The starting design is an 88-residue minibinder set against an Lrp/AsnC family transcriptional regulator from Roseobacteraceae.

Target: MTCVFVQIRCKPGTTYRVAEAIVLRELHSELYSTSGEWDLLCKLYIPEGADVGKYINDNLLDITGIERTLTTPTFKAF

Starting binder: SPEEKREVRRAAQRVINAHYDVRDAIRRAKKTGDLKELAKAVKKFGREVRKARKKVKGYNDAELMVSRIGKKLTLRVARFLKEFAKNQ

Binder helix 1 runs along the target's S29–S33 strand, while helix 3 faces the target helix carrying Y16, R17, E20, V23 and L24. Both meet target V23. All structures and binding outcomes here are computed predictions, not measurements. Each trial mutates the baseline, the best binder so far.

Problem. Binder L64 grazes target E20. With L64→R, would the complex be more or less stable?

Solution. More stable, as predicted, so this becomes the baseline. R64 packs against target E20 and forms a salt bridge with it, which likely outweighs repulsion from nearby target R17.

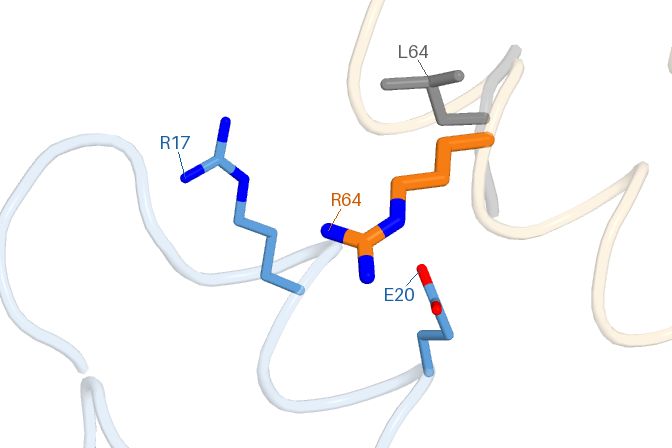
L64→R beside target R17 and E20, with the old side chain gray, the new one orange and target residues blue. Each close-up shows one of several predicted models, with close polar atoms joined by dashes; the description keeps to bonds found in a majority of the models.

Problem. Binder A62 rests against target Y16. Where does A62→Y stand relative to the baseline?

Solution. Far behind in predicted binding. The binder cannot be placed reliably, suggesting that there is too little room for a ring here.

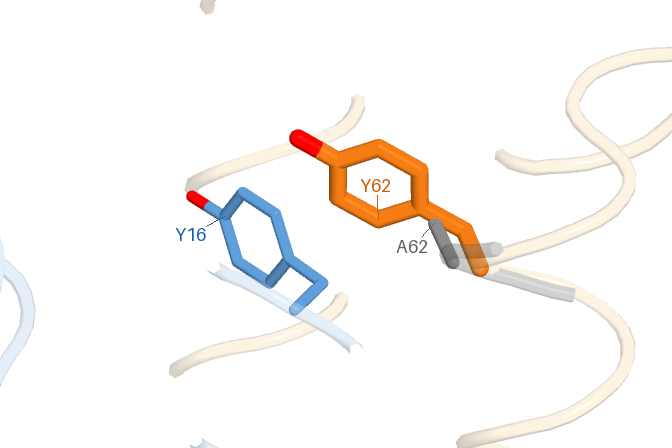
A62→Y beside target Y16.

Problem. Binder R23 hydrogen-bonds to the backbone of target L27 and S29, and binder A62 touches target Y16. Which way does affinity move with R23→D/A62→R?

Solution. Sharply downward in the prediction, with no dependable binding pose. Aspartate cannot donate arginine's hydrogen bonds, and arginine may crowd position 62. Either could be responsible.

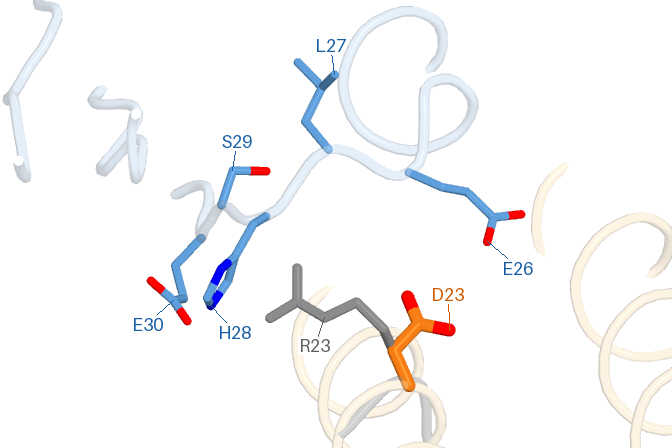
R23→D, overlaid on the earlier design's pose, near target E26 through E30.

Problem. Binder V8 brushes target Y16. How does V8→A change binding?

Solution. It leaves predicted binding about as is, and the baseline stays. A8 still skims target Y16, which trades packing with binder A12 for binder M65. Valine's extra bulk seems dispensable.

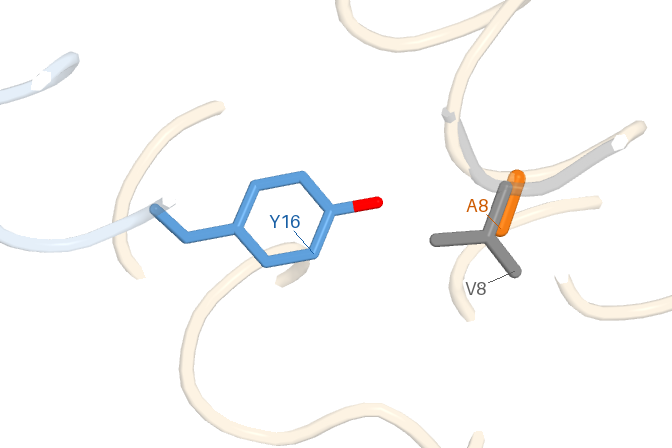
V8→A beside target Y16.

Problem. Binder K30, in helix 1, makes no lasting target contact. Is K30→E tolerated without loss of affinity?

Solution. Yes, with predicted affinity essentially unchanged, though it is not carried forward. Glutamate also stays clear of the target, which probably makes the charge reversal unimportant.

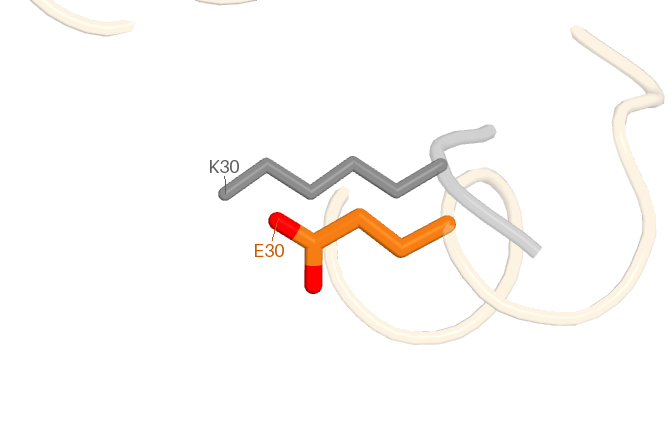
K30→E, with no target residue near enough to draw.

Problem. Binder K72 lies against target L24. Before K72→H goes on an order sheet, does it hurt binding?

Solution. No, it is predicted to be essentially neutral, and K72 stays. Histidine keeps that contact and adds packing and a hydrogen bond with target E26. The contacts do not explain why this brings no gain.

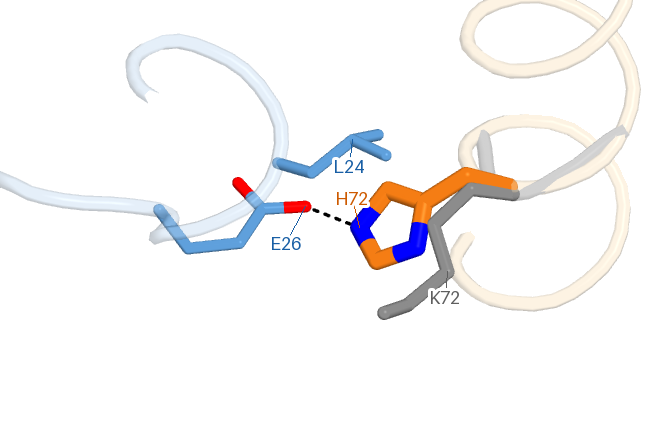
K72→H beside target L24 and E26.

Problem. Binder Q13 hydrogen-bonds to the backbone of target L31 and S33 and touches target Y32, while binder R64 pairs with target E20. Would Q13→N/R64→K make the complex more or less stable?

Solution. Far less stable in the model. N13 only grazes target S33, and K64 only grazes target E20. Each keeps similar chemistry on a shorter side chain, so lost reach is a plausible cause, though their effects cannot be separated.

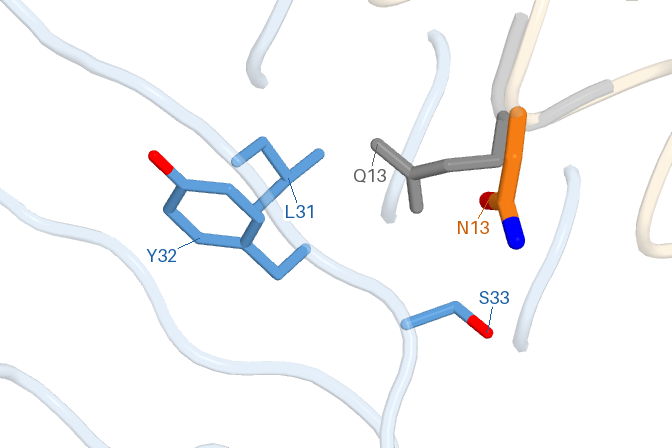
Q13→N beside target L31, Y32 and S33.

Problem. Binder I69 sits against target V23. Where does I69→Q stand against the baseline?

Solution. Far behind in predicted binding, with no reliable placement. A polar amide probably disrupts the hydrophobic patch that binder I16 and I69 form around target V23.

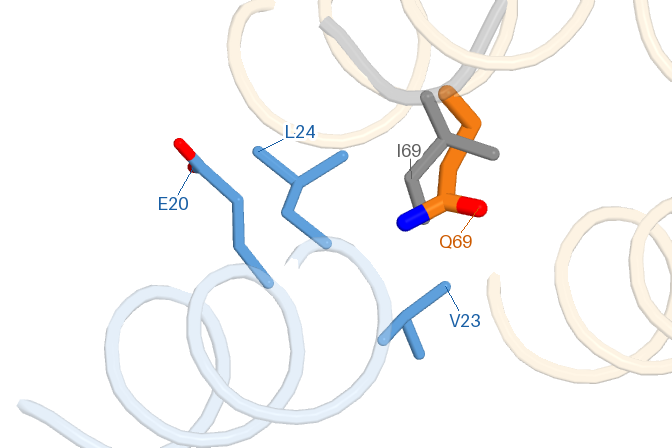
I69→Q, overlaid on the earlier design's pose, near target E20, V23 and L24.

Problem. Binder R68 packs against target E20 and forms a salt bridge with it. Which way does R68→F move affinity?

Solution. Downward, by prediction. F68 preserves the packing but cannot pair with the carboxylate, suggesting that charge matters here as well as bulk.

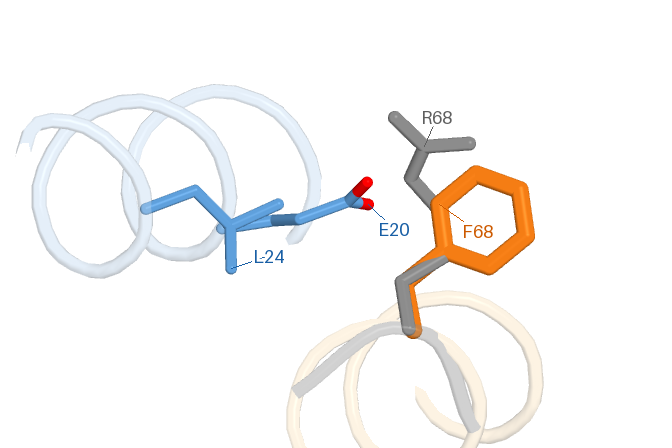
R68→F beside target E20 and L24.

Problem. Binder Q13 bonds to the target strand's backbone. Binder D61 touches target Y16 and forms a salt bridge with target R17. How does Q13→M/D61→P change binding?

Solution. It severely erodes predicted binding. M13 lies against target Y32 and S33, and P61 against target Y16, but the hydrogen bonds and salt bridge vanish. Either loss could matter, and proline may also disturb helix 3.

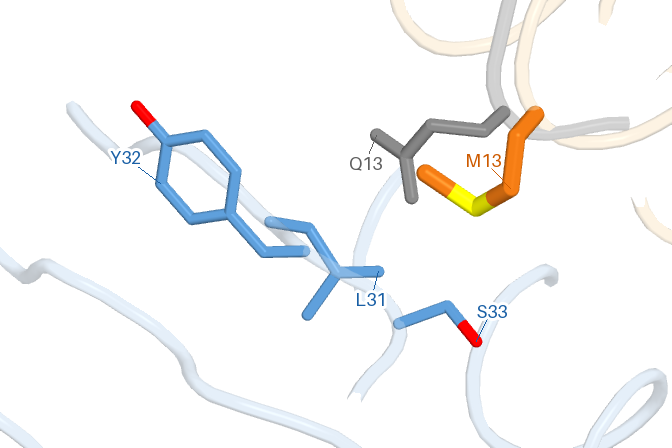
Q13→M beside target L31, Y32 and S33.

Problem. Binder A62 meets target Y16, and binder R64 pairs with target E20. Is A62→Q/R64→K tolerated?

Solution. No, much predicted affinity is lost. Q62 still touches target Y16, but binder D61 no longer does, and K64 misses the salt bridge. Crowding at 62, shorter reach at 64, or both may be responsible.

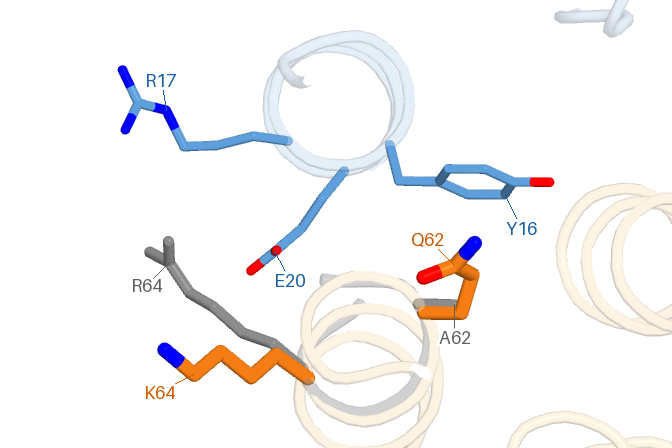
A62→Q/R64→K beside target Y16, R17 and E20.

Problem. Binder V8 has only marginal contact with target Y16. Does V8→L hurt binding?

Solution. No, the prediction is essentially neutral, and V8 stays. Leucine packs against target Y16, but binder R9 and D61 lose contacts with that residue, perhaps cancelling the gain.

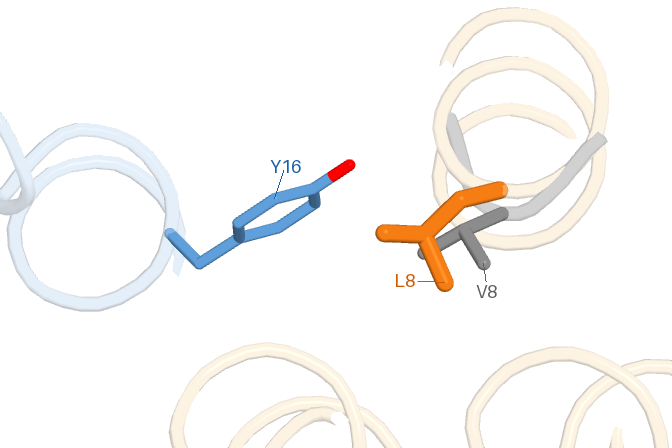
V8→L beside target Y16.

Problem. Binder A12 rests on target Y16, and binder N17 skims target L31 and Y32. With A12→S/N17→T, would the complex be more or less stable?

Solution. More stable in the model, and both mutations join the baseline. S12 only brushes target Y16, and T17 target Y32, so their own contacts do not explain the gain. Elsewhere, binder Y20 gains packing with target V23, and binder R23 moves its backbone bonding from target L27 and S29 to E26. A subtle reseating may help, but neither mutation can be credited alone.

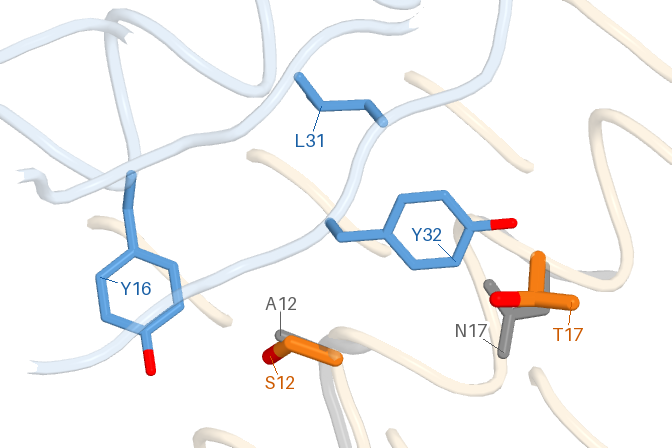
A12→S/N17→T beside target Y16, L31 and Y32.

Problem. Binder Y20 nestles against target V23, S29, E30 and L31, hydrogen-bonding to S29. Where does Y20→F stand relative to the baseline?

Solution. Behind in predicted binding. F20 touches target H28 and S29, while binder R9 and Q13 lose hydrogen bonds around target S33. The missing hydroxyl probably helps hold helix 1 in position along the strand.

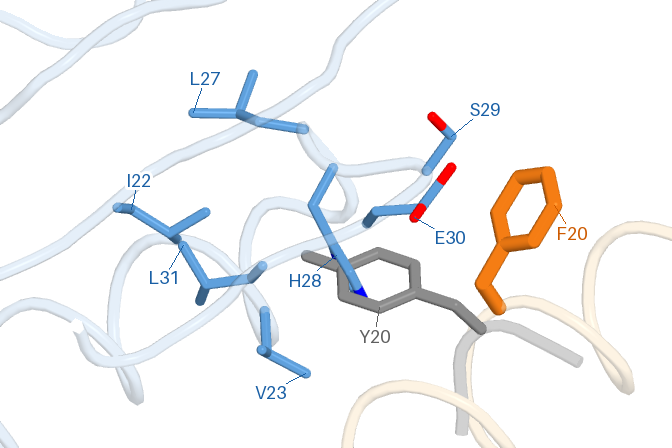
Y20→F beside target I22, V23 and L27 through L31.

Problem. Binder I69 contacts target V23, and binder K72 contacts target L24 and E26. Which way does affinity move with I69→K/K72→R?

Solution. Steeply downward in the prediction, and no trustworthy pose emerges. Burying a charge beside target V23 is a likely cause, consistent with I69→Q, although K72→R may contribute.

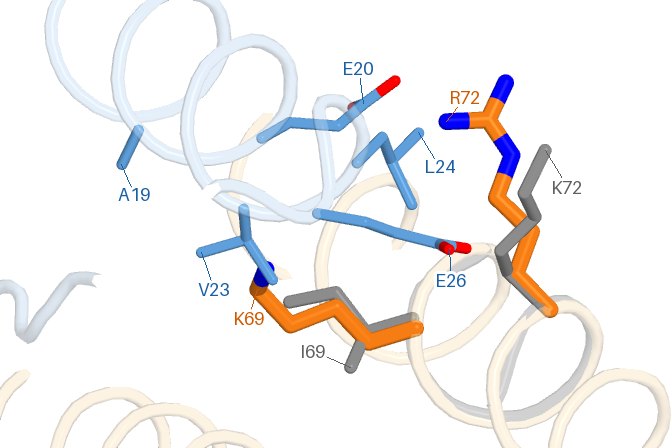
I69→K/K72→R, overlaid on the earlier design's pose, near target A19, E20, V23, L24 and E26.

Problem. Binder Y20 spans target V23 and the strand, bonding to target S29. How does Y20→V change binding?

Solution. It weakens predicted binding. V20 packs only against target H28, and binder R27 loses its contact there. Valine apparently lacks both the reach and the hydroxyl this site favors.

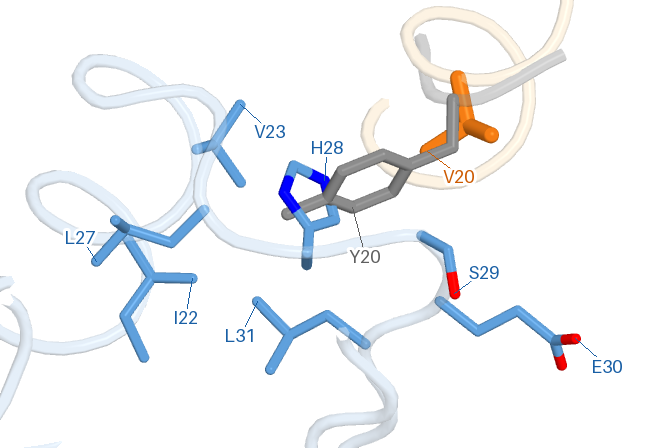
Y20→V beside target I22, V23 and L27 through L31.

Problem. Binder Y20 packs along the strand and bonds to target S29, while binder R64 touches target R17 and pairs with target E20. Is Y20→M/R64→Q tolerated?

Solution. No, predicted affinity falls greatly. M20 touches target H28 and E30 without tyrosine's hydrogen bond. Q64 still meets target R17 but replaces the salt bridge with a hydrogen bond to target E20. Both changes plausibly contribute.

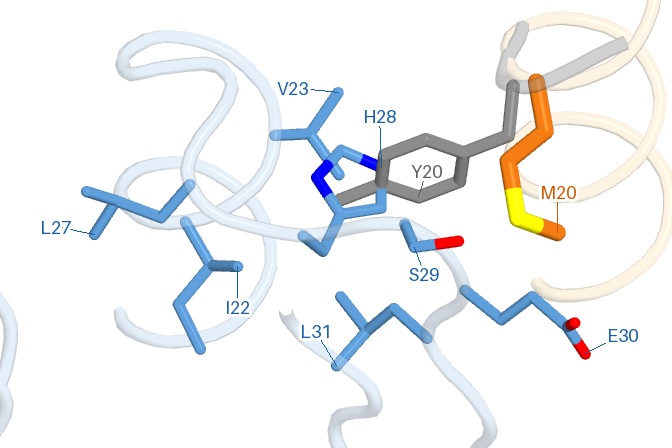
Y20→M beside target I22, V23 and L27 through L31.

The best design overall carries A12→S/N17→T/L64→R. It is predicted to bind far better than the start, with a confidently modelled interface.

Final binder: SPEEKREVRRASQRVITAHYDVRDAIRRAKKTGDLKELAKAVKKFGREVRKARKKVKGYNDAERMVSRIGKKLTLRVARFLKEFAKNQ

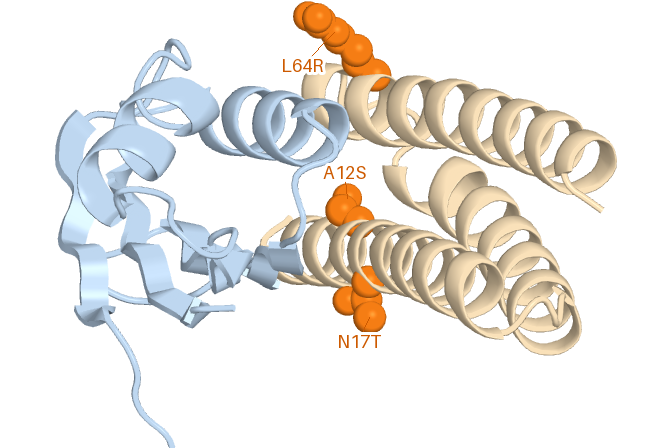
The final complex, with the target pale blue, the binder pale orange and side chains that differ from the start as orange spheres.

Along the target strand, the predictions favor polar binder side chains with enough reach: R9 bonding to target S33 and T34, Q13 to the backbone of target L31 and S33, and Y20 supplying both ring packing and a hydroxyl for target S29. Against the target helix, they favor arginines at binder positions 64 and 68 for target E20, and retain binder D61 opposite target R17. Binder I16 and I69 give target V23 hydrophobic partners, while small binder A62 fits against target Y16. Binder S12 and T17 are favored as a pair, and positions 8, 30 and 72 tolerate the single mutations tried.

The predictions argue against bulk at binder position 62, polarity or charge at 69, replacing Y20, and giving up the salt bridges to target E20. Shortening Q13 or removing its amide also looks risky, though that evidence comes only from paired mutations.